# Mutations in a minibinder against a DUF4279 protein

The starting design is a 70-residue minibinder that pairs two of its β-strands with strands of its target, a DUF4279 domain-containing protein from Streptomyces sioyaensis. All structures and changes in binding described here are computed predictions, not measurements.

Target: MSTDHLSTQPWVLTQVTVVISKSDLDPEEVTRRLSLTPTDVLQPGTDARYPDGEWRLKFGDRISRDFSQQLDAALLALDPQRSTLHDLVSEGCEVLLTAYGFADHNSTIELAARDVERISQLGIPFALIPNINSR

Starting design: RLRPPRRVARRNGAVFLLAIGPGDAVYAVLDVERLARLASDEPLRLTARRVPAPDPDEPDLALIEVEIVR

Backbone model:
């Protein structure tokens, strides 16, 4: 077993994304209801392997390379739309807030206590998507 | 395609889970309510690592273990 030398590196190239999906999603309607312009949309049935439509809004390098600033930007955009997001869920959409990044050996991602509370109050699922490079 | 989350309680970690899939993405959905109850004035630092599939009948089912590092 290797030594106990701890080298904690932050995740890098992070990106926060809100993803809304449904088998018959109308992405233009989602845009209108949220008053948020998506980064990407996928119409239902465009990809046979993944037939759901998707509406995605990314908070990545264009906002900041700093994960906490990406998350803050996402929460600032989504908090005013909490009820609309919950309406979309009750109409059959999946709504997911994600944090992607490269998670090398022993790397960490940091969540401020305030941000954990903000995500909890938003009331949508939050997921980590680590790109774990096996060497 | 993302699968619905599964919760796996681990005695050494404060948060789980799980994801899965034979698809392209492997992710862990966090129990944010639980994290909020565990949070202090300090930031939570989390590690995530891939662990072997727990069910030999579903060998493509990946599990991501998330631990709080203080």
């Amino acid at each position: 077993m290797s030594t106990d030398h701890l080298s904690t590196q932050p995740w890098v190239l992070t990106q926060v994304t809100v993803v809304i999906s449904k088998s018959d999603l109308d992405p233009e309607e989602v845009t209108r209801r949220l008053s948020l312009t998506p980064t990407d949309v996928l119409q239902p049935g465009t990809d046979a392997r993944y037939p759901d439509g998707e509406w995605r809004l990314k908070f990545g390098d264009r906002i900041s390379r700093d994960f906490s600033q990406q998350l803050d930007a996402a929460l600032l955009a989504l908090d005013p739309q909490r009820s609309t997001l919950h309406d979309l869920v009750s109409e059959g959409c999946e709504v997911l807030l994600t944090a992607y990044g490269f998670a090398d050996h022993n790397s960490t991602i940091e969540l401020a206590a305030r941000d954990v509370e903000r995500i909890s109050q938003l009331g949508i699922p939050f997921a980590l998507i680590p790109n774990i490079n096996s060497r | 395609r993302l699968r619905p989350p599964r919760r796996v309680a681990r005695r050494n970690g404060a948060v789980f889970l799980l994801a899965i899939g034979p698809g392209d993405a492997v992710y862990a959905v966090l129990d944010v309510e639980r994290l909020a109850r565990l949070a202090s004035d300090e930031p939570l630092r989390l590690t995530a690592r891939r662990v072997p599939a727990p069910d030999p009948d579903e060998p493509d089912l990946a599990l991501i273990e998330v631990e709080i590092v203080r």

On binder strand 2, A28 and L30 form backbone hydrogen bonds with target L128 and F126. On strand 3, L44 and L46 do the same with target L111 and I109. Binder V32, in helix 1, rests against target V116, I119, S120 and F126. Each variant is made from and compared with the best design so far, called the parent.

## E33A + L35Q + R50M

With E33A + L35Q + R50M, predicted binding gets much worse. In the parent, helix residues E33 and L35 only graze target S120 and V116, while R50 on strand 3 leans on target I132. The variant has no reliable placement, so the contacts cannot identify the cause.

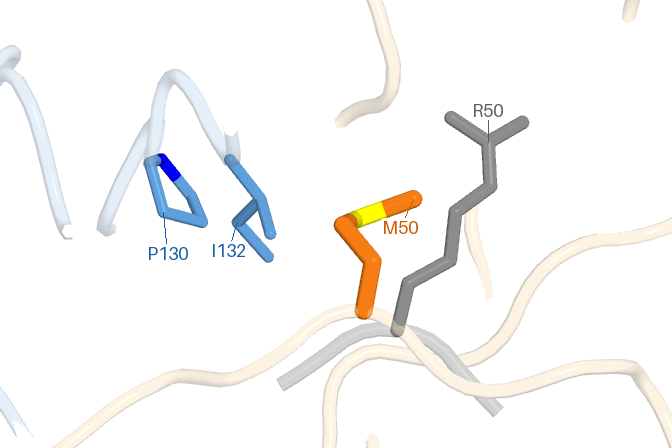
R50M, overlaid on the parent's pose near target P130 and I132, with the old side chain gray, the new one orange and target residues blue. The close-ups each come from a single predicted structure, whose polar contacts are dashed; a bond that most other predictions lack is treated as absent in the text.

## V32T + E33S + L44E

Judged against the parent, the V32T + E33S + L44E variant's predicted hold is far looser. It settles into no clear position. Threonine brings a hydroxyl to V32's largely nonpolar site, and glutamate puts a charge where strand 3 pairs with target L111. Either could be costly, and E33S cannot be excluded.

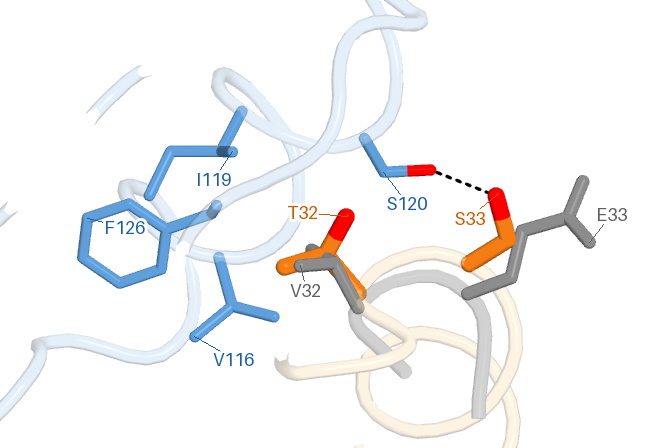
V32T and E33S with target V116, I119, S120 and F126.

## A28S + R50S

In the A28S + R50S variant, the modelled bond with the target is weaker than in the parent. S28 keeps the backbone hydrogen bond to target L128, but the short S50 hardly reaches target I132. That lost packing may matter, as may the new hydroxyl in the paired strand.

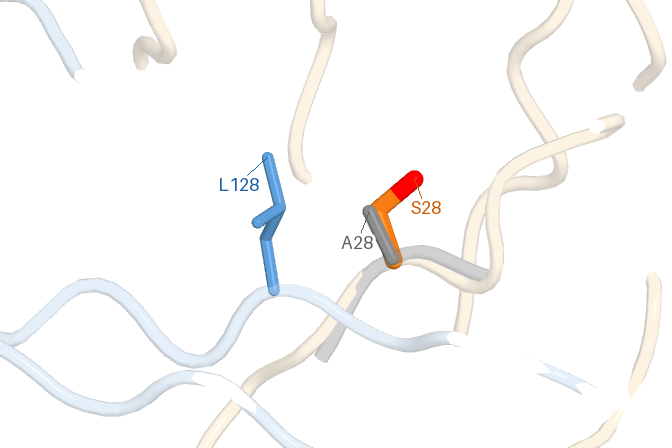
A28S beside target L128.

## V32T + L44N + I64V

Against the parent, V32T + L44N + I64V loses heavily on predicted affinity. No dependable pose emerges. Binder positions 32 and 44 again turn polar, while valine shortens the strand 4 side chain that met target P130. The shares of the loss cannot be separated.

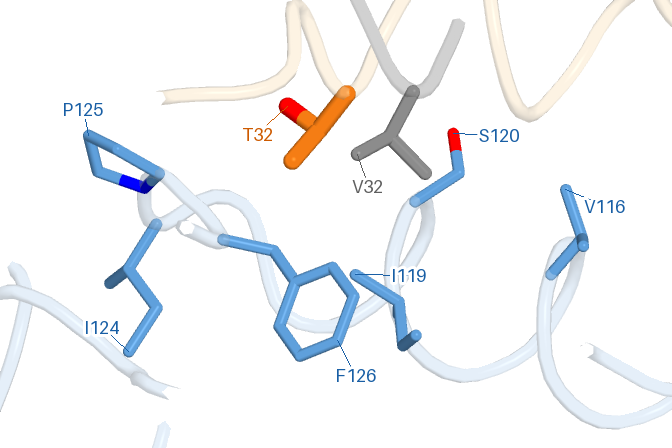
V32T with target V116, I119, S120, I124, P125 and F126.

## L2A + L30G + E33R

If you make L2A + L30G + E33R, predicted binding drops sharply. The binder's position becomes uncertain. Its L2 and E33 were marginal contacts, whereas L30 lay against target F126 and L128. Glycine removes that side chain and makes the strand more flexible, so L30G is the likeliest cause.

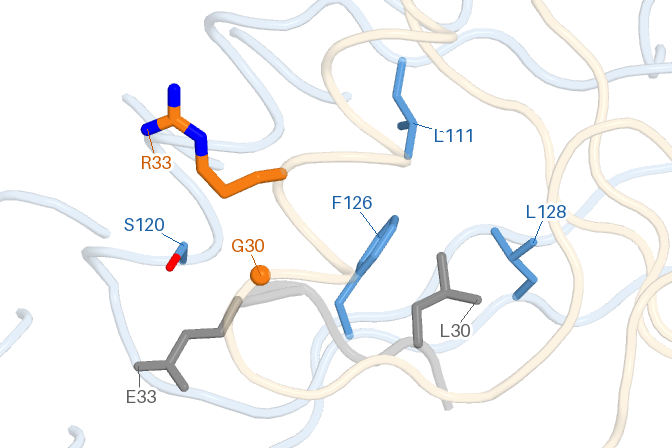
L30G and E33R, overlaid on the parent's pose near target L111, S120, F126 and L128.

## A28W + S40I + R49T

Once A28W + S40I + R49T is introduced, the design becomes a weaker predicted binder. W28 keeps its backbone pairing and reaches target P130, but binder I64 loses that residue, suggesting that the bulky ring displaces it. Loop residues 39 and 40 leave target A113. T49 only brushes the target, and extra packing along strand 3 does not compensate.

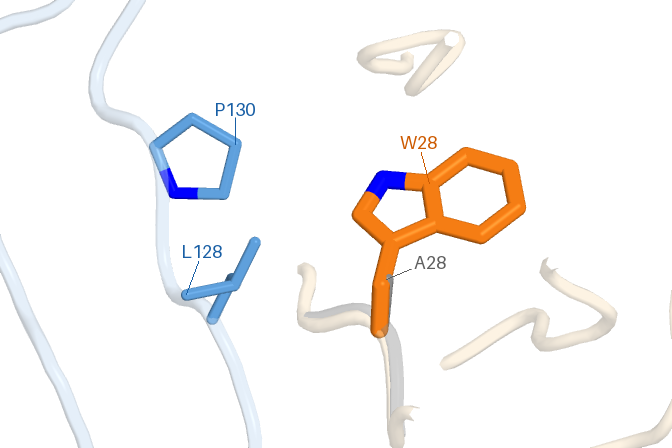
A28W with target L128 and P130.

## L46V + I64L

When it comes to L46V + I64L, predicted binding gets better. V46 retains its backbone bond to target I109, and its side chain trades target L111 for I109 and L128. L64 stays on target P130. Binder L18, I20 and L44 gain contacts while A39 and A48 lose theirs. Valine suits strands, and the two new shapes may fit this hydrophobic surface better. The variant becomes the parent.

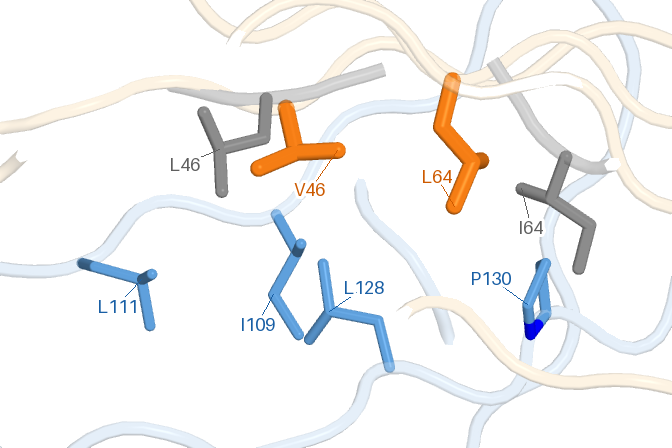
L46V and I64L with target I109, L111, L128 and P130.

## D24N + V26A + V32P

Compared with the parent, the D24N + V26A + V32P variant has a firmer predicted hold. Binder positions 24 and 26, previously without lasting contacts, now form backbone hydrogen bonds with target I132 and P130, and binder G23 bonds to target N131. The smaller alanine may let strand 2 approach and extend its pairing. P32 moves to the target's G123–P125 loop, while binder L35 takes up target I119. All three mutations carry forward.

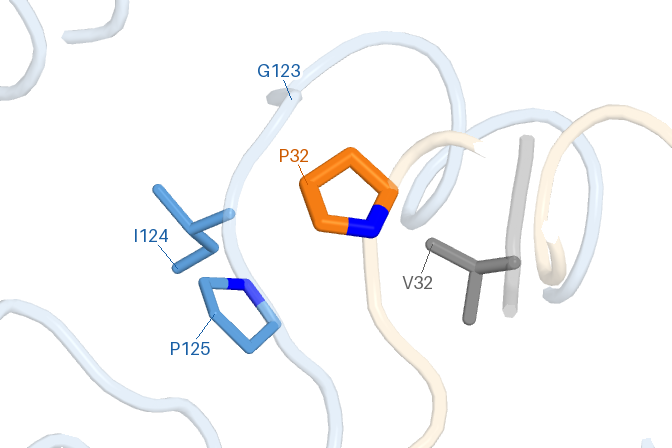
V32P near target G123, I124 and P125, with the old binder overlaid on the new pose.

## L44K + R49S + R50Y

In the L44K + R49S + R50Y variant, the computed bond is far weaker than in the parent. K44 gives up leucine's backbone bond to target L111 and its packing with L111 and V116, a patch probably ill suited to charge. S49 remains peripheral. Y50 pairs with target N106 and S107 instead of bonding to I132. The binder shifts, and the hydrogen bonds from its G23, N24 and A26 disappear.

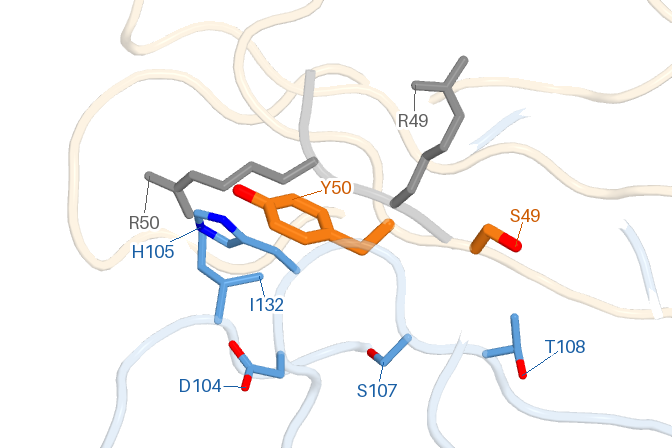
R50Y and R49S near target H105, S107, T108 and I132, with the old binder overlaid on the new pose.

## V29I + P52K

Relative to the parent, V29I + P52K loses by a wide margin on predicted affinity. I29, on strand 2, skims the same target residues as valine, and loop position 52 stays clear of the target. Binder G23 and A48 lose backbone hydrogen bonds, but the contacts at the mutated sites do not explain why.

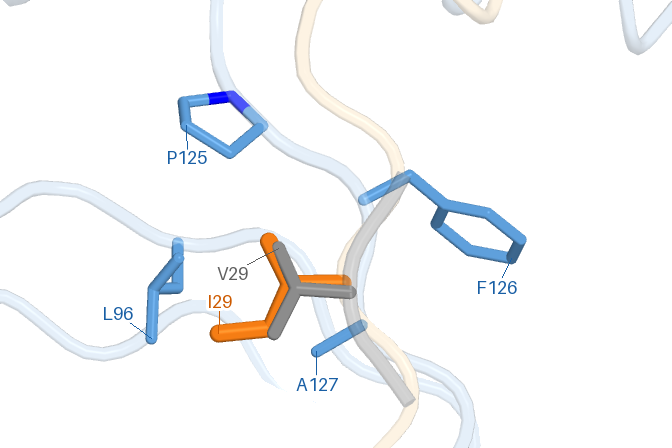
V29I with target L96, P125, F126 and A127.

## A26D + A28S + P43D

Make A26D + A28S + P43D, and predicted binding falls steeply. D26 loses the backbone bond to target P130, and those from binder G23 and N24 go too. S28 stays paired with target L128. Loop residue D43 gains a hydrogen bond to target A113 but sits near target E110. Charge repulsion and shortened strand pairing are both plausible causes.

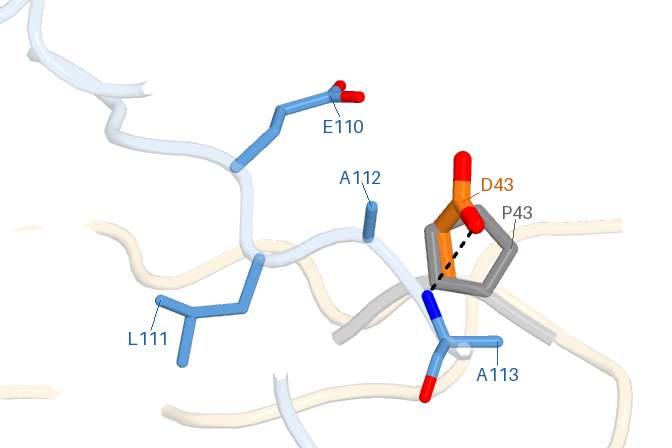
P43D with target E110, L111, A112 and A113.

## Y27R + S40R + L64S

With Y27R + S40R + L64S in place, the design is expected to bind much more weakly. R27 only skims target A127 and I129, which tyrosine covered, and S64 abandons leucine's contacts with target L128 and P130. Position 40 stays marginal. Losing hydrophobic cover at both sites probably explains the drop.

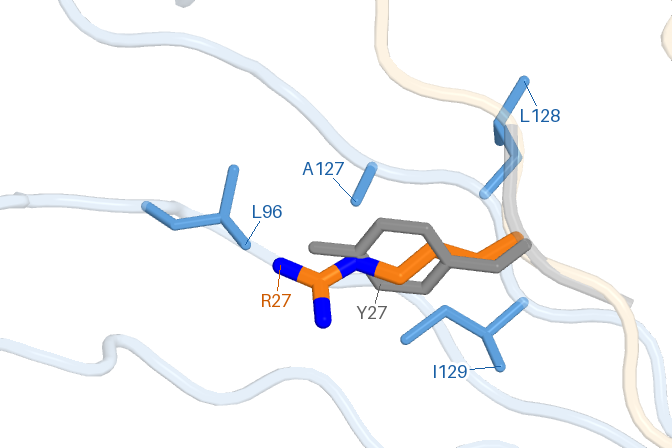
Y27R with target L96, A127, L128 and I129.

## Y27H + P32N + L35I

For Y27H + P32N + L35I, predicted binding stays about where it was. H27 keeps only target I129 and N32 only target G123, while I35 adds target F126 to I119 and S120. Gains and losses may cancel, and a polar residue is evidently tolerable at binder position 32 in this setting. The parent is retained.

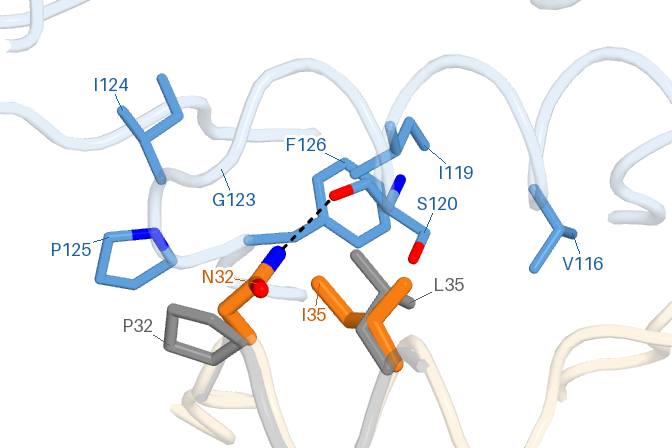
L35I and P32N with target V116, I119, S120, G123, P125 and F126.

## A28H + L30F + V46N

Next to the parent, the A28H + L30F + V46N variant's modelled hold is far looser. No trustworthy pose is found. All three binder positions pair with target strands. Larger rings at 28 and 30 may crowd the interface, and asparagine is a poor chemical match for target I109 and L128.

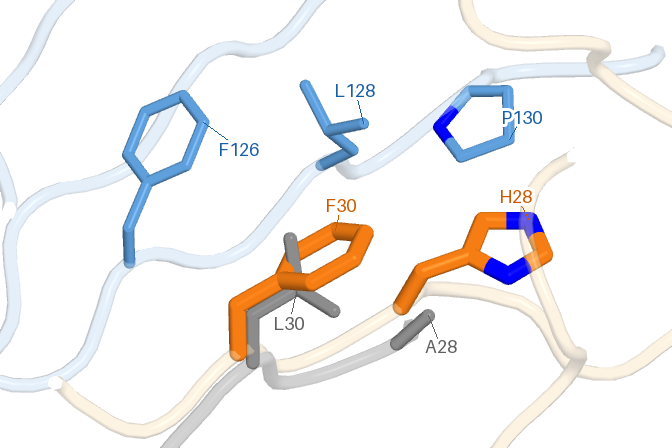
A28H and L30F with target F126, L128 and P130.

## A25T + Y27M + E42Q

In the A25T + Y27M + E42Q variant, the predicted bond is stronger than in the parent. T25 fits against target I129 and N131, which alanine only grazed. Flexible, nonpolar M27 preserves tyrosine's contacts with target A127 and I129, and Q42 drops a charge while staying peripheral. The added packing at 25 is a plausible contributor. This variant becomes the parent.

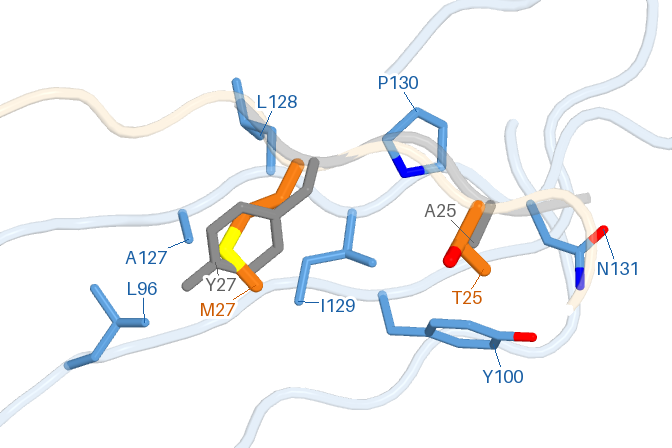
Y27M and A25T with target L96, Y100, A127, I129 and N131.

## N24W + A26L + Q42F

Against the parent, N24W + A26L + Q42F loses on predicted affinity. W24 leaves target I132, and L26 touches target P130 without the backbone bond. Binder G23 and T25 also lose their contacts, while F42 remains marginal. Bulk at 24 and 26 seems to pry this segment away, despite new hydrogen bonds from binder R49 and R50.

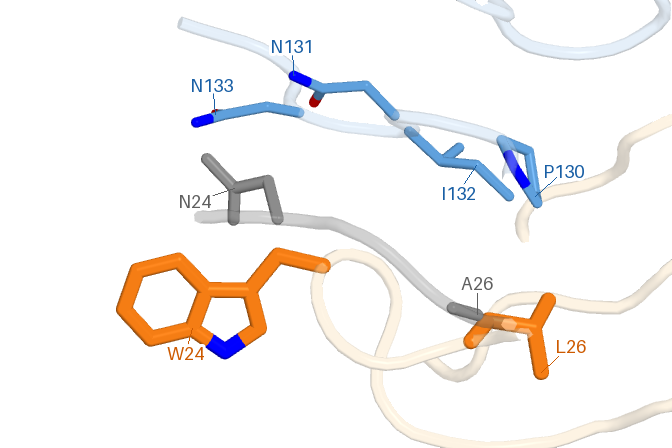
A26L and N24W with target P130, N131, I132 and N133.

## Final design

The best design carries D24N + A25T + V26A + Y27M + V32P + E42Q + L46V + I64L. It is predicted to bind far better than the start, with a confidently modelled interface.

Final sequence: RLRPPRRVARRNGAVFLLAIGPGNTAMAVLDPERLARLASDQPLRVTARRVPAPDPDEPDLALLEVEIVR

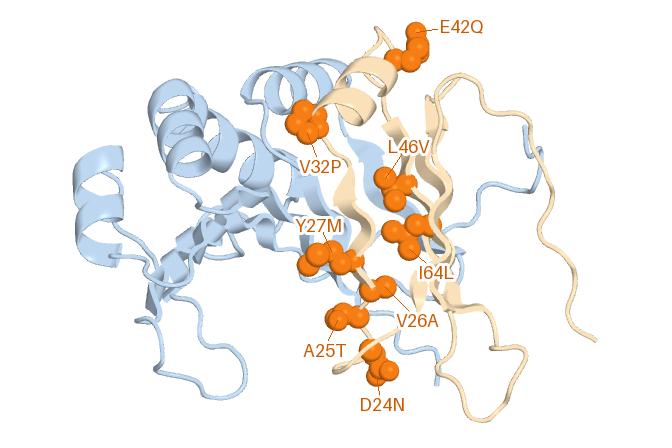
The final complex, with the target pale blue, the binder pale orange and side chains that differ from the start as orange spheres.

## What the target wants

The predictions favor backbone pairing on two fronts: binder N24, A26, A28 and L30 along target F126–I132, and binder L44, V46 and A48 along target N106–L111. Alanine is preferred at binder 26 and 28, perhaps because it lets the backbones meet.

Nonpolar side chains at binder 27, 30, 35, 44, 46 and 64 suit the target's hydrophobic surface, including I109, V116, I119, L128, I129 and P130. At the margins, the favored design has T25 against target I129 and N131, P32 on the G123–P125 loop, R45 in a salt bridge with E110, and R50 along I132.

Because mutations came in groups, individual preferences remain inferences. The predictions argue against bulk at binder 24, 26 and 28, glycine at 30, polar or charged residues at 44, 46 and 64, replacing R50, and negative charge near target E110.